Target, the plasmid stabilization system protein ParE from Parabacteroides: MNNGYNIEWSDQATLDFEEIVQFLFNIWGETIVRKFVRSVDNELIRISTFPYAFPASSLKTGIRRCVLSKFNTIYYQVKDQTIYIVTIHDNRSNPELLKKKL

Starting design, a 91-residue minibinder: MLEEFKRDLTKIFEKTIRRYPDAARRLRRYLRKIKRARTPRELFEVLVKVMSDMMDAPPDDPLVMLDDRFFGVVPKVNAEVKKEKAARAAQ

The predicted pose of the binder on its target:
């Protein structure tokens, strides 16, 4: 168990995660899904350990971003002892969609 | 269909090699595996490895810069893997 922050997932982030998992499974199969899930878990540990080490997003005050890969970025917010996962964004999608989710 | 996929993938990788010649040795290792694949399943396994390595790579890695047509080929190869599996189950 980490020593820091609770992790809470927004409804949007939960939906994003589920959609990404389904897409990866349909195209690439279980191997890539497991890698994606492990990557998310590892970066959430890093975020909870060093919540302010990742860059602030210029798109909205108080939001930080953690790049998972070429394909995905975690957008999160630190409130008290909680890390609130706002969205897991597809880096290749329309940037206007990201603004709506933040 | 297998040889067509290999030709398409070769064009994609060679384009990236021309753009990033200092990565040619590494990228040609993938091409060698692609060319050696004897079945759609073997080819798909190579493509899964490429994707896995792409997911680990920093954003400026030439592997990350593969032409987006790569992602169009993958579902077609997977469809052939599924056809091959269904044909064996029906026999």
């Amino acid at each position: 168990m980490n020593n820091g922050y609770n992790i809470e997932w927004s409804d949007q982030a939960t939906l994003d995660f589920e959609e990404i998992v389904q897409f990866l499974f349909n195209i690439w199969g279980e191997t890539i899904v497991r890698k994606f899930v492990r990557s998310v878990d590892n970066e959430l540990i890093r975020i909870s350990t060093f919540p302010y080490a990742f860059p602030a997003s210029s798109l909205k005050t108080g939001i930080r971003r953690c790049v998972l890969s070429k394909f995905n970025t975690i957008y999160y917010q630190v409130k008290d002892q909680t890390i609130y996962i706002v969205t897991i964004h597809d880096n290749r999608s329309n940037p206007e969609l990201l603004k709506k989710k933040l | 269909m297998l040889e067509e996929f290999k030709r398409d993938l070769t064009k994609i990788f060679e384009k990236t090699i021309r753009r990033y010649p200092d990565a040619a040795r590494r990228l040609r290792r993938y091409l060698r595996k692609i060319k050696r694949a004897r079945t759609p399943r073997e080819l798909f396994e190579v493509l899964v490895k490429v994707m896995s390595d792409m997911m680990d790579a920093p954003p400026d890695d030439p592997l990350v810069m593969l032409d987006d047509r790569f992602f169009g080929v993958v579902p077609k190869v997977n469809a052939e893997v599924k056809k091959e599996k269904a044909a064996r189950a029906a026999q």

The site on ParE comprised a helical patch (Leu24, Asn26, Ile27, Trp28, Ile32, Lys35 and Phe36), the strand residues Val67 and Ser69, and the loop residues Lys70, Phe71 and Arg92. The binder faced it with helices 3 and 4 and the loop between them. All structures and binding effects described here were computed, and none was measured at the bench. Each round altered the template, meaning the best design so far, and was compared with it. Changed residues always belong to the binder.

Round 1 changed Val48 to Tyr and Ser52 to Tyr, both in helix 3, and was predicted to weaken binding. Position 48 exchanged target Thr31 for Trp28 while staying against Ile32. Tyr52 reached target Thr31 and Ile32 but lost the serine's hydrogen bond to Lys35. Helix 4 also lost contacts with target Ile27, Trp28 and Arg92, suggesting that the bulky rings had displaced the binder.

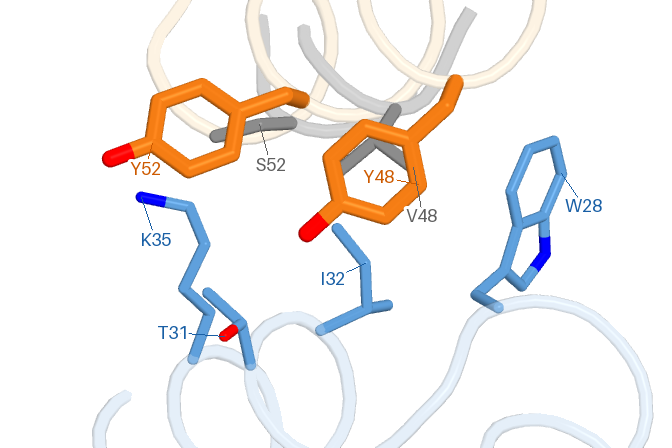
Val48 to Tyr and Ser52 to Tyr near target Trp28, Thr31, Ile32 and Lys35, with old side chains in gray, new ones in orange and target residues in blue. Throughout, dashed lines are the polar contacts of just the one model drawn; the text goes by what most predictions agree on, which may be fewer bonds.

Round 2 changed Val48 to Ala and, in helix 4, Phe71 to Ile. The variant was predicted to bind far worse. Ala48 met target Trp28 instead of Thr31 and Ile32, while Ile71 still lay against the target's own Phe71. Binder Met51, Ser52 and Phe70 each lost an interaction, so the smaller side chains may have unsettled their neighbors.

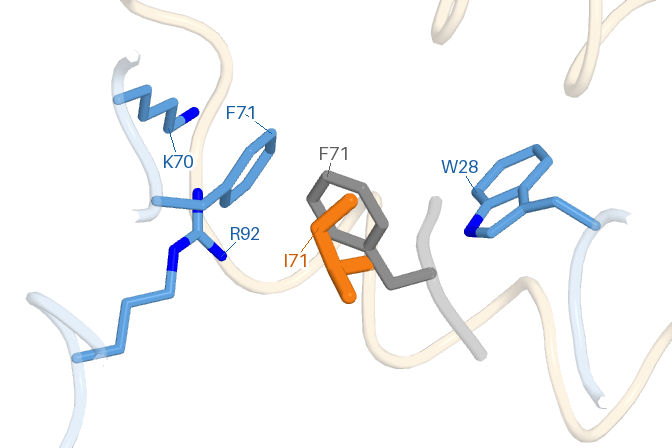
Phe71 to Ile, with target Trp28, Lys70, Phe71 and Arg92.

In round 3, Phe44 to Tyr in helix 3 and Val74 to Asp in helix 4 were predicted to weaken binding greatly. Both original residues had rested on target Trp28, and the variant could not be placed reliably. Burying a carboxylate against an indole is a plausible cost, although the tyrosine may also have contributed.

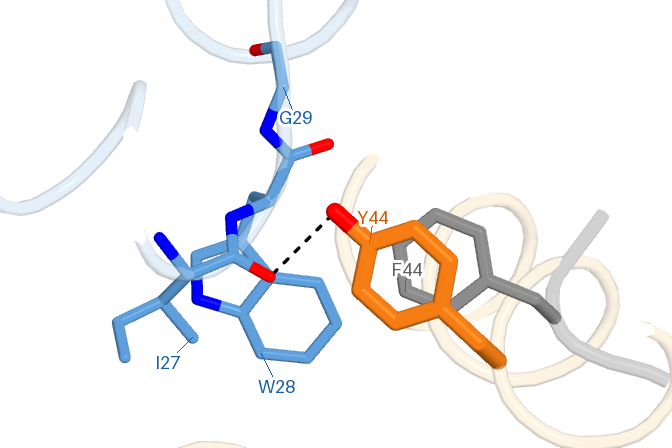
Phe44 to Tyr, with target Ile27, Trp28 and Gly29.

Round 4 combined Pro59 to Leu in the loop with Asn78 to Gln in helix 4, and was predicted to strengthen binding. Pro59 had made no consistent contact, whereas Leu59 lay against target Ser69 and Lys70. Gln78 only grazed target Asn26 and Ile27, giving up the asparagine's hydrogen bond to the Ile27 backbone. The added loop packing seemed the likelier benefit, though it was not tested alone. This variant became the template.

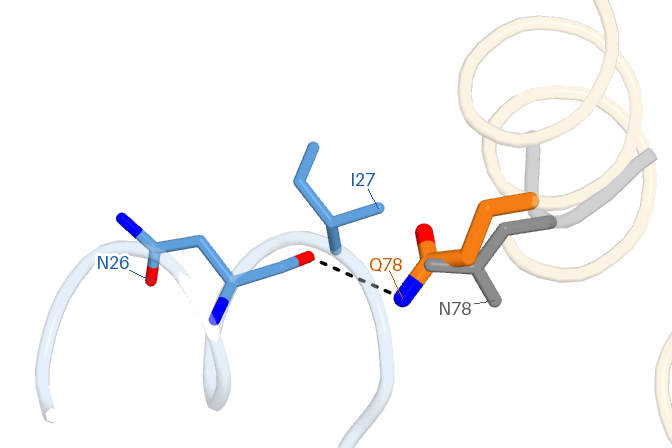
Asn78 to Gln, with target Asn26 and Ile27.

Round 5 changed Phe71 to Val and Val74 to Ile, and the result was predicted to bind much worse. In the template, binder Phe71 touched target Trp28 and Phe71, but valine only brushed Trp28. Ile74 kept Trp28 and added target Ile27, which apparently could not make up for the missing aromatic ring.

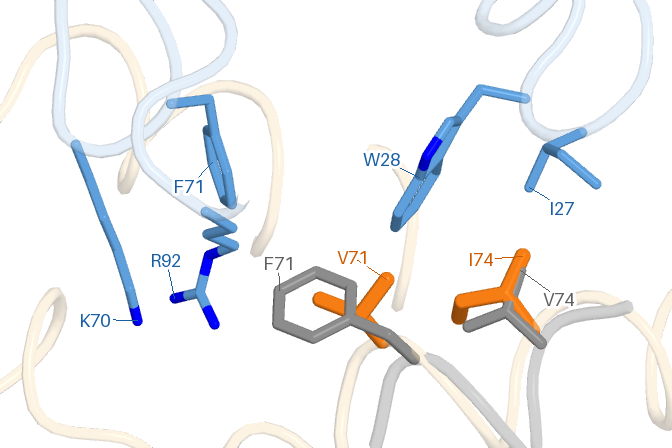
Phe71 to Val and Val74 to Ile, with target Ile27, Trp28, Lys70, Phe71 and Arg92.

For round 6, Leu59 to Glu and Asp68 to Gln were predicted to weaken binding. Glu59 lost the packing on target Ser69 and Lys70 and formed no lasting pair with the lysine, despite their opposite charges. In helix 4, neutral Gln68 gave up the salt bridge to target Arg92. Either loss could have accounted for the decline.

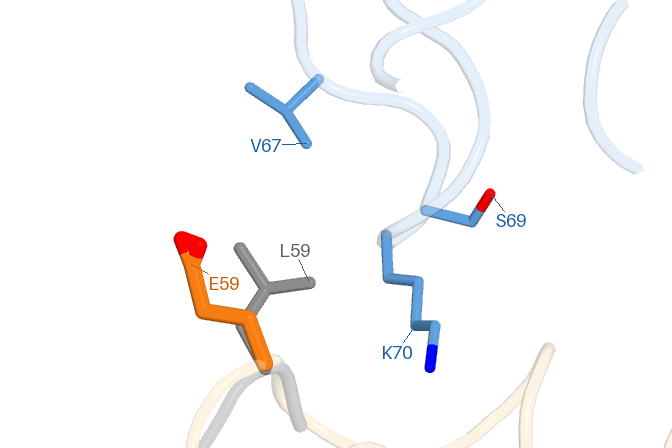
Leu59 to Glu, with target Val67, Ser69 and Lys70.

Round 7, with Met51 to Ala in helix 3 and Pro75 to Ala in helix 4, was predicted to bind far worse. Met51 had spanned target Trp28, Ile32 and Phe71, of which alanine reached only Trp28. Position 75 drew back from target Ile27, and binder Met54 and Phe70 lost their packing too. A cavity in the hydrophobic center was a likely cause.

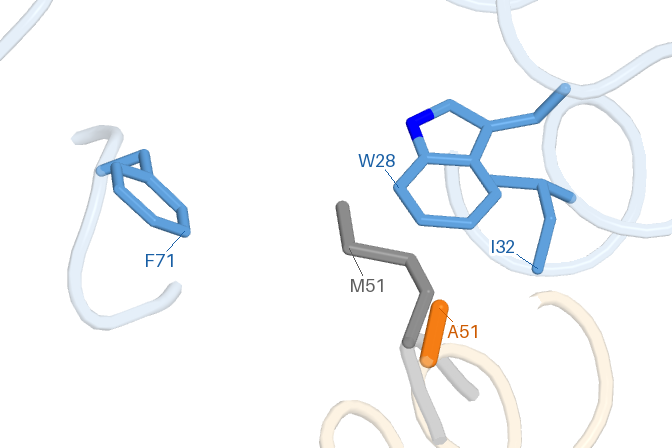
Met51 to Ala, with target Trp28, Ile32 and Phe71.

Round 8 changed Phe71 to Leu and Gln78 to Glu, which was predicted to weaken binding. Leu71 retained target Phe71 and reached Arg92 but left Trp28. Glu78 remained as marginal at target Asn26 and Ile27 as glutamine had been. With rounds 2 and 5, this suggested that aliphatic side chains replaced the ring at position 71 poorly.

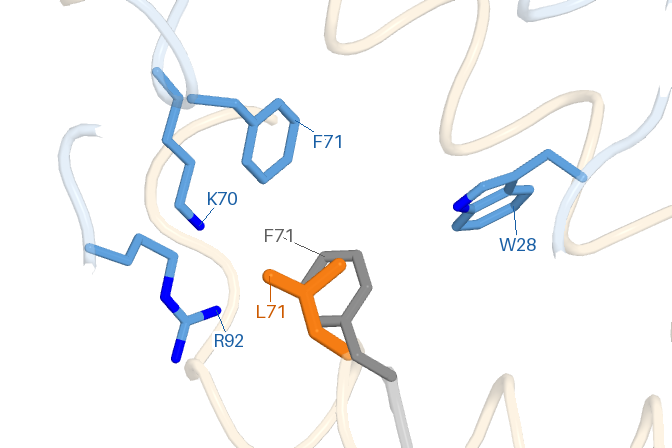
Phe71 to Leu, with target Trp28, Lys70, Phe71 and Arg92.

In round 9, the variant carrying Val48 to Gly and Gln78 to Thr was predicted to bind much worse. Thr78 packed against target Ile27 and hydrogen-bonded to its backbone, but Gly48 scarcely reached Trp28 or Ile32, where valine had sat on Ile32. Glycine removes nonpolar surface and tends to destabilize helices, which probably outweighed the new bond.

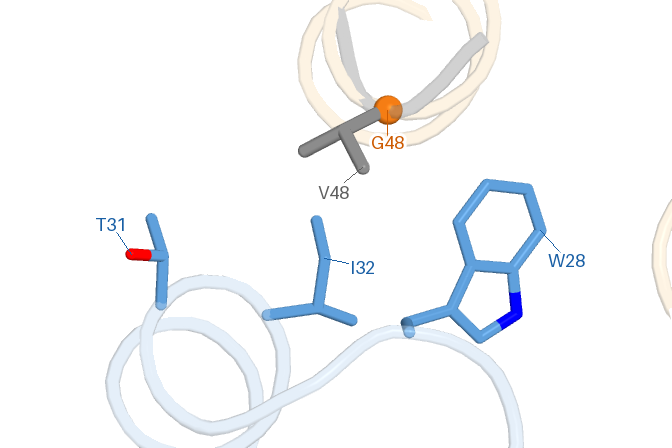
Val48 to Gly, with target Trp28, Thr31 and Ile32.

Round 10 paired Phe44 to Lys with Pro75 to Ala and was predicted to strengthen binding. Lys44 preserved the packing on target Trp28 and added a hydrogen bond to the Ile27 backbone. Lysine can lay its methylene groups along a ring while offering its amine to a carbonyl. Ala75 lost the contact with target Ile27, though removing proline may have steadied helix 4. Its presence here also pointed to Met51 to Ala as the main liability in round 7. Both changes entered the template.

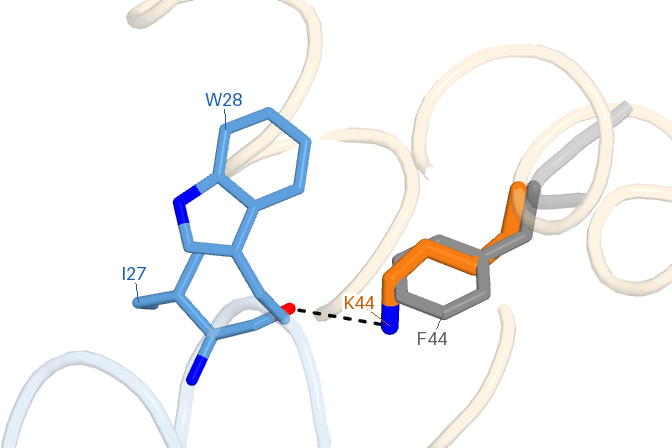
Phe44 to Lys, with target Ile27 and Trp28.

Round 11 changed Met55 to Gly in helix 3 and Val64 to Ser in the loop, and was predicted to weaken binding severely. Met55 had covered target Ile32, Lys35 and Phe36, while Val64 had packed on target Lys70 and made a backbone hydrogen bond with it. No dependable complex emerged, plausibly because both positions shed nonpolar surface.

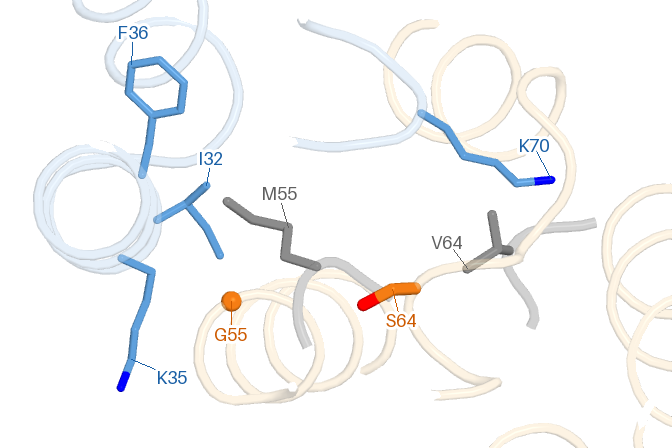
Met55 to Gly and Val64 to Ser, with target Ile32, Lys35, Phe36 and Lys70.

With Lys44 to Tyr and Met51 to Leu, round 12 was predicted to bind far worse. Its placement on the target was uncertain, so new contacts could not be assigned. Tyrosine lacked the flexible amine that had reached the backbone of target Ile27, and branched leucine may have fitted poorly among target Trp28, Ile32 and Phe71.

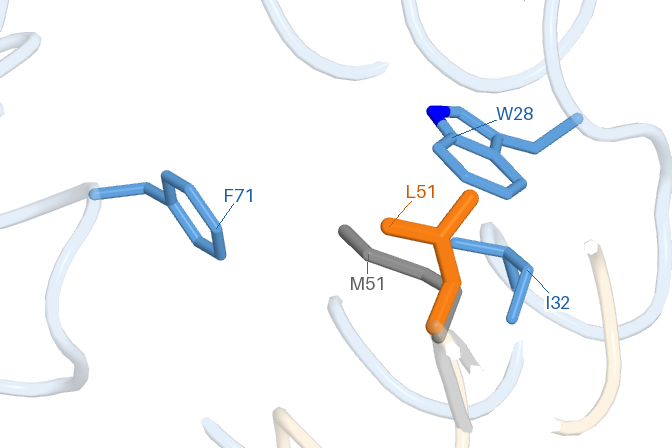
Met51 to Leu, with the variant superimposed on the earlier design's pose beside target Trp28, Ile32 and Phe71.

In round 13, Val48 to Phe and Met55 to Gln were predicted to weaken binding greatly. The originals had both touched target Ile32, and the variant found no convincing position. Phenylalanine may have crowded the valine's space, while glutamine, although close to methionine in length, would have brought a polar amide toward target Ile32 and Phe36.

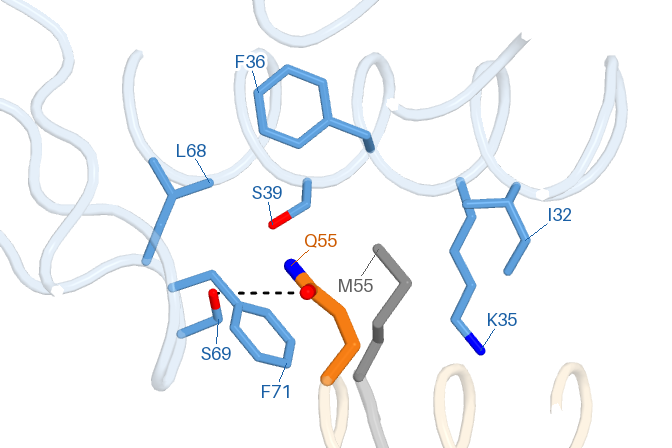
Met55 to Gln, with target Ile32, Lys35, Phe36, Ser39, Leu68, Ser69 and Phe71.

Round 14 changed Met55 to Glu and Val64 to Phe and was predicted to bind much worse, again without a trustworthy arrangement. The nearby target Lys35 might have offered glutamate a partner, but the rest of the Met55 pocket was hydrophobic. Phe64 may also have been too large beside target Lys70.

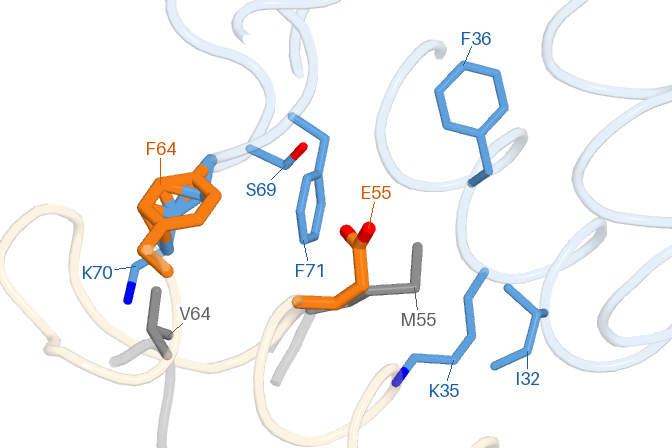
Met55 to Glu and Val64 to Phe, with target Ile32, Lys35, Phe36, Ser69, Lys70 and Phe71.

Round 15 changed Met51 to Phe and, in the loop, Leu66 to Val. The variant was predicted to bind better. Phe51 kept target Trp28, Ile32 and Phe71 and extended to Leu24, and binder Ser52 regained its hydrogen bond to target Lys35. Val66 lost only a faint contact with target Lys70. Fuller filling of the aromatic-lined pocket was the most plausible explanation, and the pair was carried into the template.

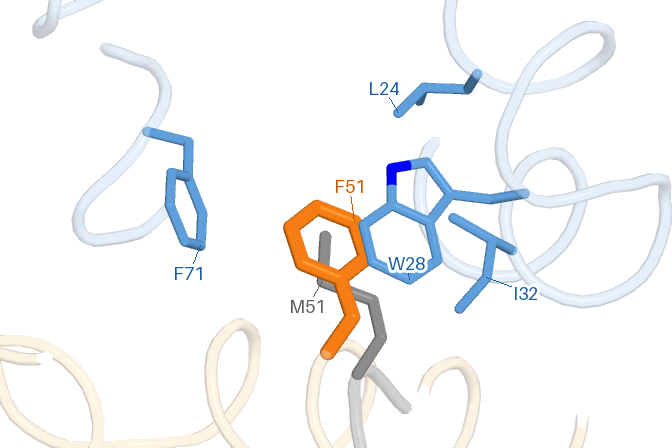
Met51 to Phe, with target Leu24, Trp28, Ile32 and Phe71.

For round 16, Leu47 to Tyr in helix 3 and Phe51 to Asp were predicted to weaken binding severely. Leu47 had only skirted target Trp28, whereas Phe51 had occupied the central pocket. The variant could not be docked with confidence, as might be expected when a short, charged side chain replaces a buried ring.

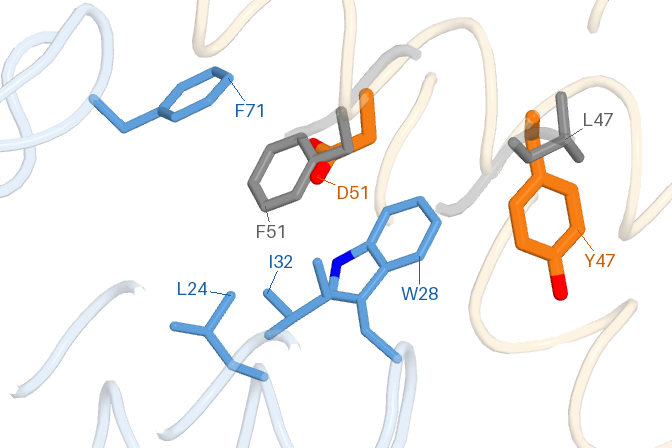
Phe51 to Asp and Leu47 to Tyr, with target Leu24, Trp28, Ile32 and Phe71.

Round 17, Asp56 to Asn in helix 3 together with Ala75 to Pro, was predicted to bind far worse. Asparagine lacked the charge for the salt bridge to target Lys35, and proline returned to helix 4 where alanine had just brushed target Ile27. No reliable structure of the complex resulted. Earlier templates had tolerated Pro75, making the lost charge the stronger suspect.

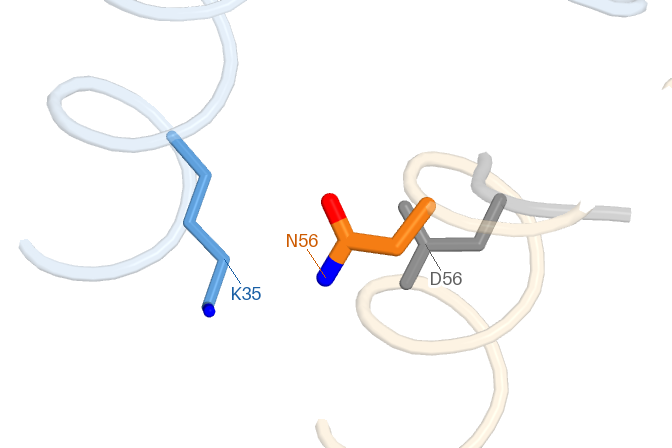
Asp56 to Asn, with target Lys35.

Round 18 changed Ser52 to Asn and Asp68 to Glu, and was predicted to weaken binding greatly. Yet Asn52 still packed against and hydrogen-bonded to target Lys35, and Glu68 kept the salt bridge to target Arg92. The contacts did not explain this result.

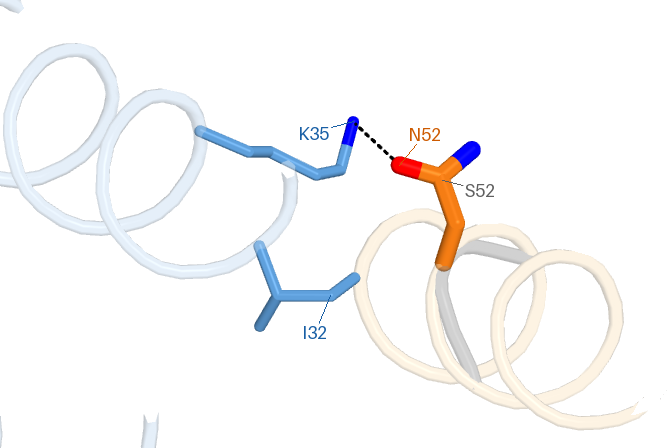
Ser52 to Asn, with target Ile32 and Lys35.

The best design overall came from round 15: MLEEFKRDLTKIFEKTIRRYPDAARRLRRYLRKIKRARTPRELKEVLVKVFSDMMDAPLDDPLVMVDDRFFGVVAKVQAEVKKEKAARAAQ

It carried Phe44 to Lys, Met51 to Phe, Pro59 to Leu, Leu66 to Val, Pro75 to Ala and Asn78 to Gln. It was predicted to bind far better than the starting design, with a confidently modelled interface.

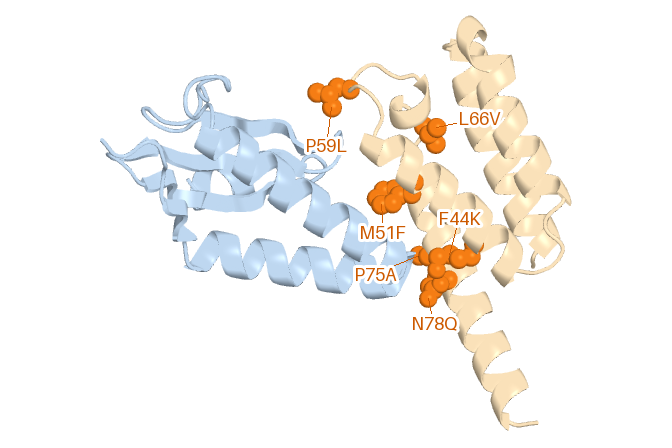
The whole final complex, with the target in pale blue, the binder in pale orange and side chains that differ from the start as orange spheres.

Because changes came in pairs, preferences at single positions remained inferences. The predictions favored a hydrophobic center built on target Leu24, Trp28, Ile32, Phe36 and Phe71. On the binder, this meant phenylalanine at 51 and 71, methionine at 55 and a compact valine at 48, supported by Met54, Phe70 and Val74.

Around that center, they favored binder Lys44 and Gln78 bonding to the backbones of target Ile27 and Asn26, respectively. Binder Ser52 and Asp56 engaged target Lys35, and Asp68 paired with target Arg92. In the binder's loop, nonpolar Leu59 covered target Val67, Ser69 and Lys70, with Val64 also against Lys70.

The predictions disfavored variants with small or polar residues at binder positions 51 and 55, an aliphatic residue at 71, aspartate at 74, tyrosine at 44, or either a ring or a shorter side chain at 48. Neutralizing Asp56 or Asp68, or lengthening Ser52 and Asp68 together, also accompanied weaker predicted binding.